# Side-chain substitutions in an antibody Fv directed at a YcaO domain protein

A surface that mixes charged groups, hydrophobic side chains and exposed backbone poses a chemical problem: a binder must cover the nonpolar parts while replacing the hydrogen bonds that polar groups lose when water is displaced. The site considered here, on a bacterial YcaO domain-containing protein, is such a surface, built from loops, helices and a strand.

Target sequence: MPIEVASKRRKVQRPGAVVVDVTSRGPDPWVRFSPFYPHGDIPVPLSPGVTSASVEGLWQALKVFEGADVDRSKLAVTSMKGLKRTVRRFGPVRGHRAGLAGERLLGYLSARREIYLPAYRWVLENRLQAEVAQLRELTRSEDVVLLDYTTNGDVQDLSTPLSHAALIAEHLRRPSEN

Starting Fv: VH: EVQLVQSGAEVKKPGASVKVSCKASGYLSGKNEAYWVRQAPGQGLEWIGEIVAAVDLRNFNEKFKSRATLTVDTSTSTAYLELSSLRSEDTAVYYCARGSFFDYWGQGTLVTVSS VL: DIQMTQSPSSLSASVGDRVTITCKASQNIGTVLAWFQQKPGKAPKGLIRSASTLQSGVPSRFSGSGSGTDFTLTISSLQPEDFATYYCQQAYSTYPTFGQGTKVEIK

All structures and outcomes below come from computational prediction and assessment of the modelled interface, not from measurement. Numbering is sequential along each chain rather than by an antibody convention. Binder residues are marked VH or VL, and unmarked residues belong to the target. Each step is made on, and compared with, the running best, initially the starting Fv.

## Step 1: VL A91Y

The VL A91Y variant is predicted to bind about as strongly as the starting Fv. VL Ala91, in CDR-L3, only grazes Ser110. Tyrosine brushes both Ser110 and Leu158, and VH Phe101 gains contact with Gln156. The ring seems to be accommodated without finding much surface to cover, and it is not kept.

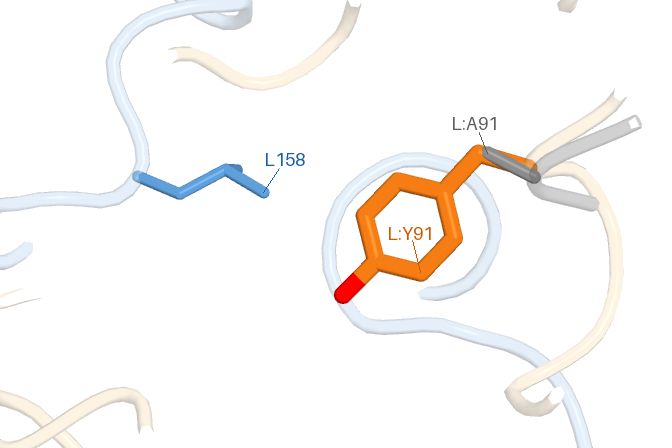
VL A91Y is shown near Leu158, with the old side chain gray, the new one orange and target residues blue, as in all close-ups. Dashes in these pictures mark polar contacts in a single prediction; the text follows the consensus of the predictions, so the two can differ.

## Step 2: VH F101I

If the binder is given VH F101I, it is expected to bind the target less well. VH Phe101, in CDR-H3, rests against the helical Leu109. Isoleucine keeps that contact, and VL Ser50 gains a hydrogen bond to Arg113, so the contacts do not explain the decline. A broad, flat ring may fill this space better than a branched chain. Phenylalanine stays.

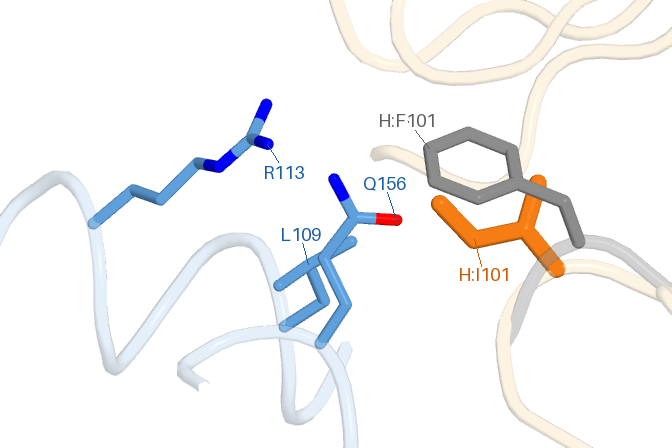
VH F101I is shown with Leu109, Arg113 and Gln156.

## Step 3: VH K31Q

Once VH K31Q is introduced, the predicted interaction weakens sharply. VH Lys31, in CDR-H1, forms a salt bridge with Asp157 and lies against Ser159 in the same loop. Glutamine holds no stable contact with the target. Although polar, it is shorter and neutral, which suggests that this loop needs a positive charge with sufficient reach. Lysine is retained.

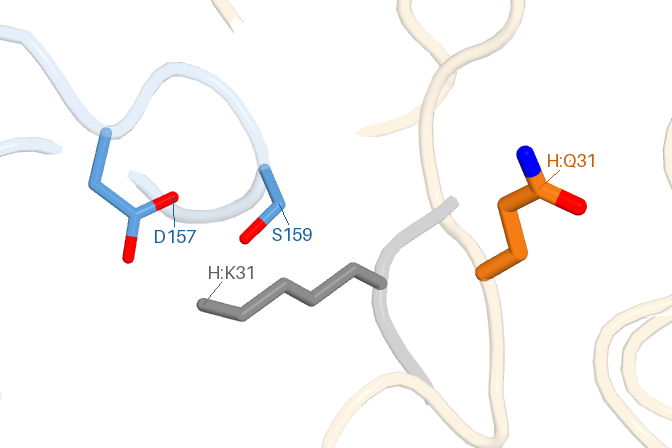
VH K31Q is shown with Asp157 and Ser159.

## Step 4: VL Y92L

The VL Y92L variant is predicted to bind much less strongly. VL Tyr92, in CDR-L3, hydrogen-bonds to Arg104 and Glu114 and packs against both, as well as Leu106 and Ser110. Leucine preserves only the bonds from its backbone to Gly107 and Ser110. The nearby backbone bond between VL Thr94 and Leu105 also disappears, although VH Asn59 gains a hydrogen bond to Arg94. A ring tipped with a hydroxyl appears to suit this mixed polar and nonpolar patch, and tyrosine stays.

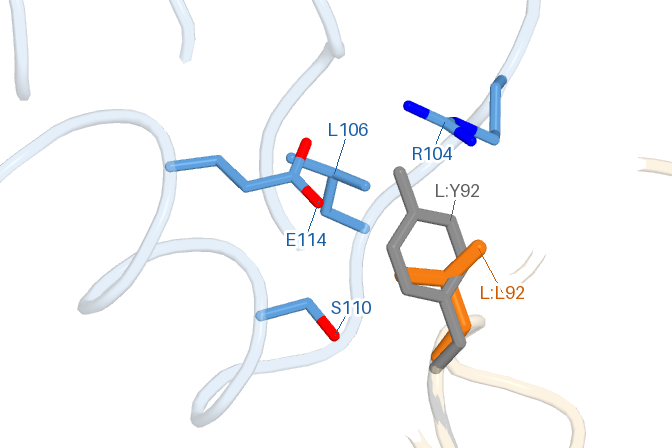
VL Y92L is shown with Arg104, Leu106, Ser110 and Glu114.

## Step 5: VH D56I

Given VH D56I, the binder is expected to bind the target far worse. VH Asp56, in CDR-H2, touches Val87 and makes a backbone-to-backbone hydrogen bond with the strand residue Val93. Isoleucine keeps both. In addition, VH Ala54 meets Ser159, and VL Thr31 and VL Ser50 hydrogen-bond to Arg113. These contacts leave the loss unexplained, though aspartate may favor a loop conformation that a β-branched residue strains. The substitution is dropped.

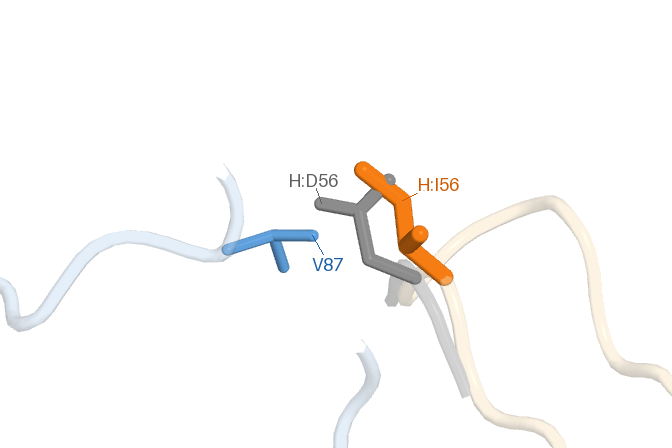
VH D56I is shown with Val87.

## Step 6: VH V52Y

With VH V52Y in place, the modelled interaction weakens greatly. VH Val52, in CDR-H2, packs against the helical Tyr108, and tyrosine extends this contact to Leu158. Wider contact is evidently not enough: the rigid ring may crowd the space, or its hydroxyl may lack a partner. The starting Fv remains the running best.

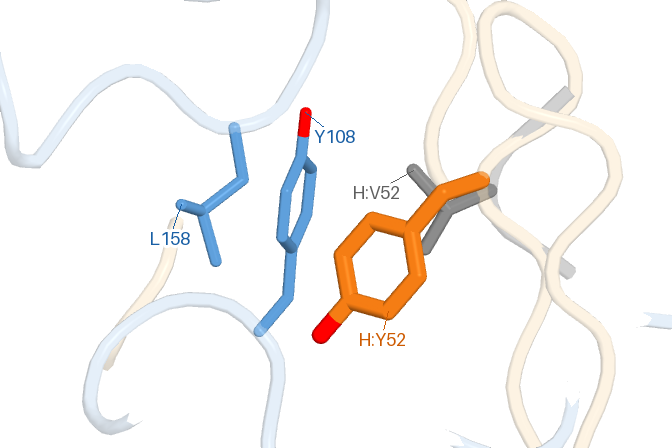
VH V52Y is shown with Tyr108 and Leu158.

## Step 7: VL T31S

The VL T31S variant is predicted to bind with much the same strength. VL Thr31, in CDR-L1, makes only glancing contact with Arg113, as does serine. The lost methyl group seems to contribute little at this margin of the interface. The substitution is not carried forward.

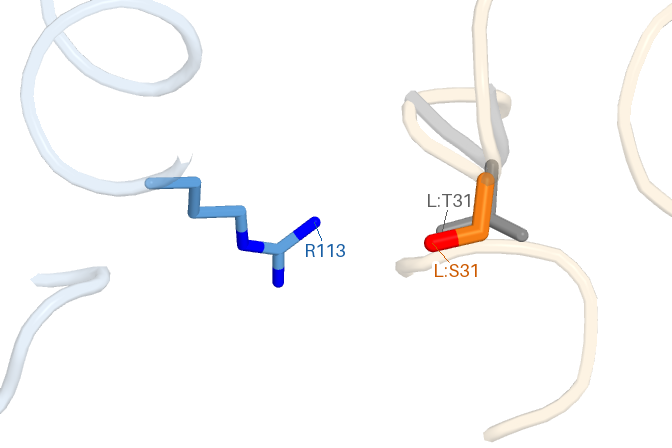
VL T31S is shown with Arg113.

## Step 8: VH V52I

If the binder receives VH V52I, it is expected to bind the target better. Valine reaches only Tyr108, whereas isoleucine also packs against Leu158. Elsewhere, VH Leu57 meets Arg94 and VL Ser50 hydrogen-bonds to Arg113. Tyrosine reached the same target residues in step 6, so shape is the plausible difference: one additional carbon may fill the hydrophobic gap without crowding it. This variant becomes the running best.

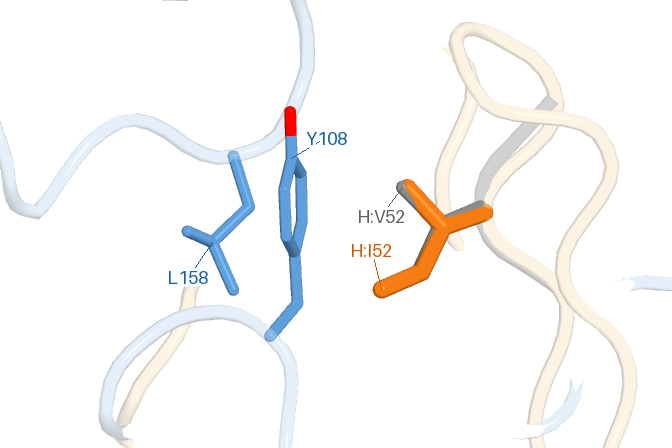
VH V52I is shown with Tyr108 and Leu158.

## Step 9: VH D56I

When VH D56I is introduced alongside VH Ile52, the predicted interaction weakens markedly. Like aspartate, isoleucine touches Val87 and bonds to the Val93 backbone, while VH Leu57 loses its contact with Arg94. That loss cannot explain step 5, where the contact was absent from the outset. A preference of the loop itself for aspartate would fit both results, but remains conjecture. Aspartate stays.

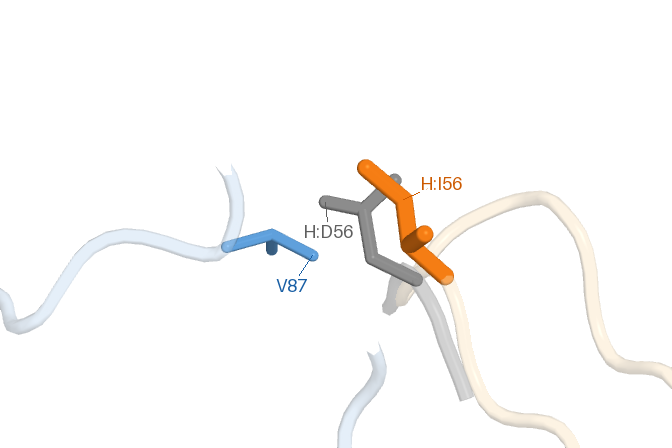
VH D56I is shown with Val87 on the VH Ile52 background.

## Step 10: VL R49W

The VL R49W variant is predicted to bind less strongly. VL Arg49, a framework residue, hydrogen-bonds to Gln156, whereas tryptophan only packs against it. Covering a polar residue with an aromatic ring appears to be a poor exchange for that bond, and arginine is retained.

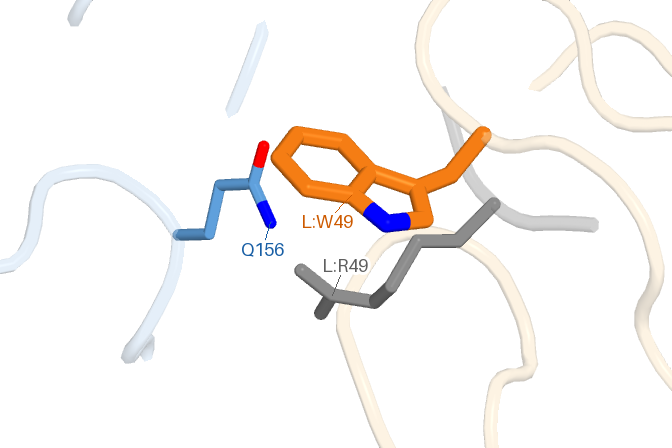
VL R49W is shown with Gln156.

## Step 11: VH I52A

Given VH I52A, the binder is expected to bind the target much worse. Alanine gives up isoleucine's packing on Tyr108 and scarcely reaches Leu158. VH Leu57 now contacts Tyr108 and VL Thr94 bonds to the Arg94 backbone, but VH Glu33 comes close to the similarly charged Asp157, and a hydrogen bond from VL Gln27 to Arg104 is lost. Together with steps 6 and 8, this suggests a space best filled by a medium-sized aliphatic chain. Isoleucine stays.

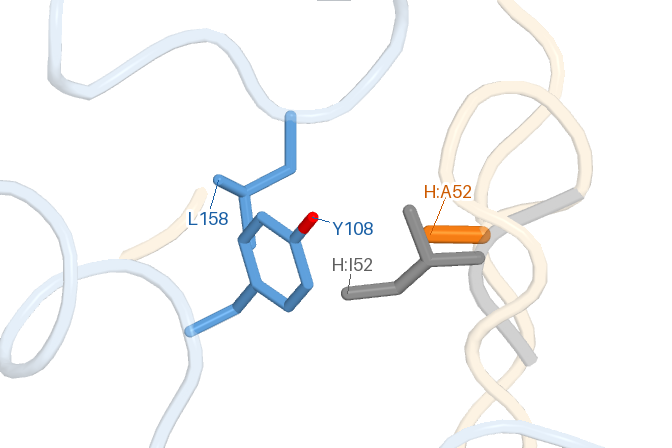
VH I52A is shown with Tyr108 and Leu158.

## Step 12: VH S100E

Once VH S100E is introduced, the predicted interaction weakens severely. VH Ser100, in CDR-H3, hydrogen-bonds to the Gln156 backbone and sits against Leu158. The glutamate variant yields no reliable bound arrangement, so its contacts cannot be interpreted. A longer, negative side chain could be ill suited both to the hydrophobic Leu158 and to the neighboring Asp157. Serine is kept.

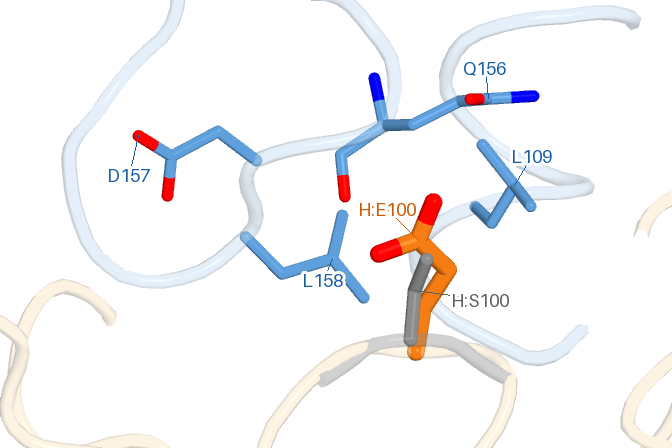
VH S100E is shown with Leu109, Gln156, Asp157 and Leu158.

## Step 13: VL T94A

The VL T94A variant is predicted to bind more strongly. In CDR-L3, alanine keeps both the backbone hydrogen bond and the packing that threonine makes with Leu105. The adjacent VL Tyr95 now hydrogen-bonds to Arg94 and packs against Leu105, while VH Leu57 loses contact with Arg94. The benefit may be indirect, with the smaller side chain letting its aromatic neighbor settle onto the target. The running best now carries VH V52I + VL T94A.

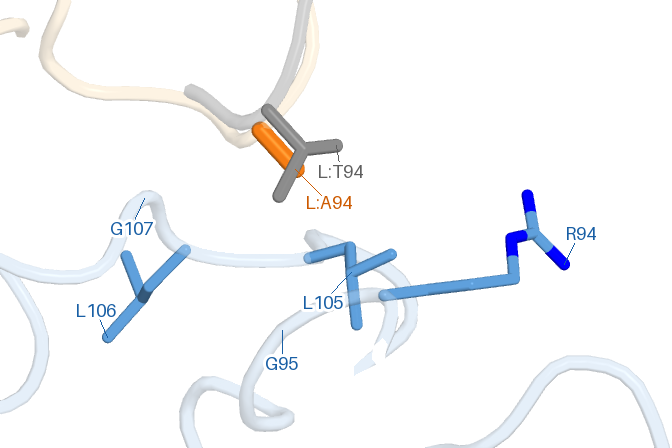
VL T94A is shown with Arg94, Gly95, Leu105, Leu106 and Gly107.

## Step 14: VL G30R

If the binder is given VL G30R, it is expected to bind the target about as well as before. VL Gly30, in CDR-L1, has no lasting target contact. Arginine forms a salt bridge with Glu114, and VL Ile2 meets Arg104, but VL Tyr92 loses its hydrogen bond to Glu114. The glutamate appears to exchange one partner for another with little net gain. Glycine stays.

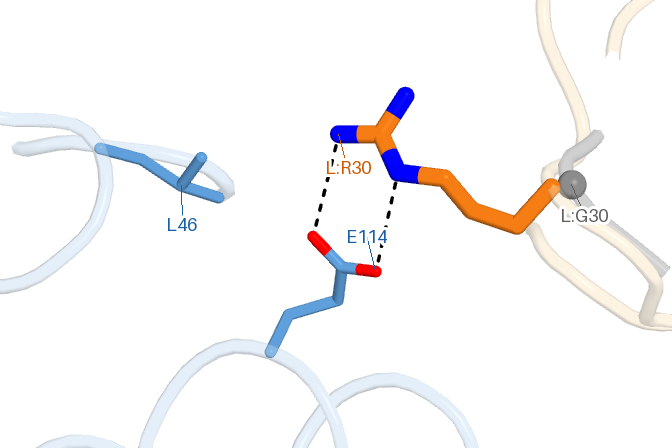
VL G30R is shown with Leu46 and Glu114.

## Step 15: VH S100A

With VH S100A in place, the modelled interaction persists essentially unaltered. Alanine loses serine's hydrogen bond to the Gln156 backbone but still packs against Leu158. The bond thus seems dispensable, suggesting that the glutamate in step 12 suffers from its size or charge rather than from the missing hydroxyl. The running best keeps serine.

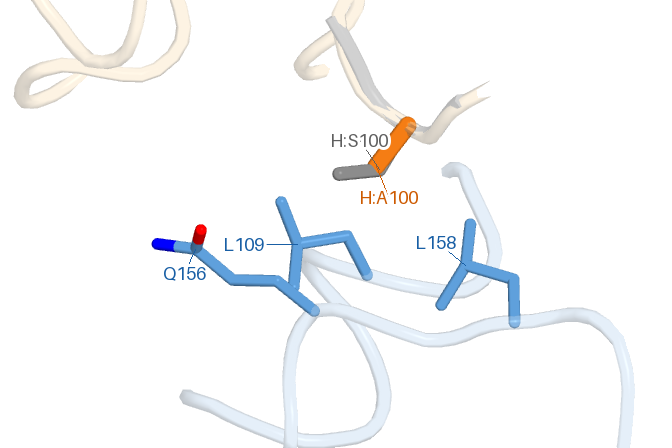
VH S100A is shown with Leu109, Gln156 and Leu158.

## Step 16: VH R58L

The VH R58L variant is predicted to bind about as strongly as the running best. In CDR-H2, arginine and leucine both pack against Pro92 and hydrogen-bond through the main chain to the Val93 backbone. Neither contact requires a charge, which may explain the tolerance. The substitution is not adopted.

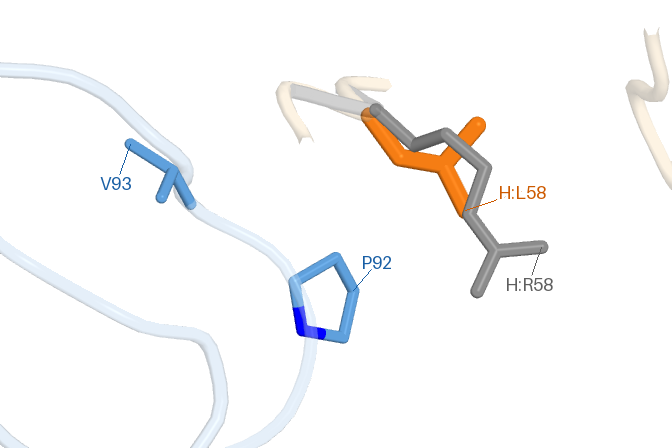
VH R58L is shown with Pro92 and Val93.

## The resulting design

The best design overall is VH V52I + VL T94A. It is predicted to bind far better than the starting Fv, and its interface is modelled with confidence.

Final Fv: VH: EVQLVQSGAEVKKPGASVKVSCKASGYLSGKNEAYWVRQAPGQGLEWIGEIIAAVDLRNFNEKFKSRATLTVDTSTSTAYLELSSLRSEDTAVYYCARGSFFDYWGQGTLVTVSS VL: DIQMTQSPSSLSASVGDRVTITCKASQNIGTVLAWFQQKPGKAPKGLIRSASTLQSGVPSRFSGSGSGTDFTLTISSLQPEDFATYYCQQAYSAYPTFGQGTKVEIK

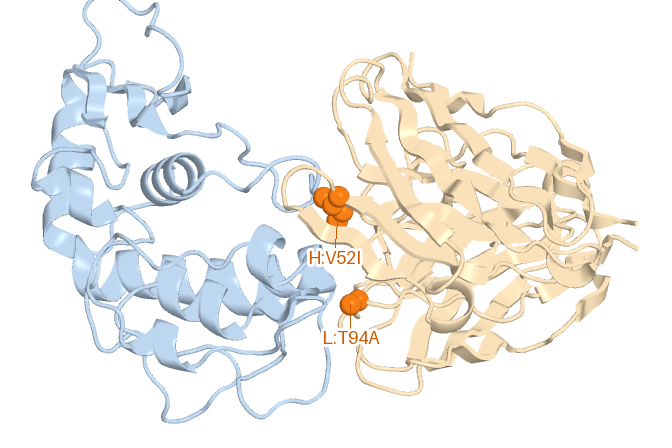
The whole final complex is shown with the target pale blue, the binder pale orange and the side chains that differ from the start as orange spheres.

## What the target asks of a binder

At the Gln156–Ser159 loop, the predictions favor a positive lysine at VH 31 for Asp157, a hydrogen-bonding arginine at VL 49 for Gln156, and a small neutral residue at VH 100 beside Leu158. The hydrophobic surface is best served by isoleucine at VH 52, bridging Tyr108 and Leu158, and phenylalanine at VH 101 against Leu109. In CDR-L3, they favor tyrosine at VL 92 for Leu106, Ser110 and Glu114, and alanine at VL 94, which appears to let VL Tyr95 engage Arg94 and Leu105. CDR-H2 holds Val93 through backbone bonds, with either arginine or leucine accepted at VH 58 but aspartate strongly preferred to isoleucine at VH 56.

The predictions argue against too much or too little bulk at VH 52, glutamate at VH 100, loss of charge at VH 31, tryptophan at VL 49, and aliphatic replacements for the rings at VL 92 and VH 101. The substitutions tried at VL 30, VL 31 and VL 91 make little difference. Throughout, a close fit that preserves the key polar partners is favored over simply adding contacts.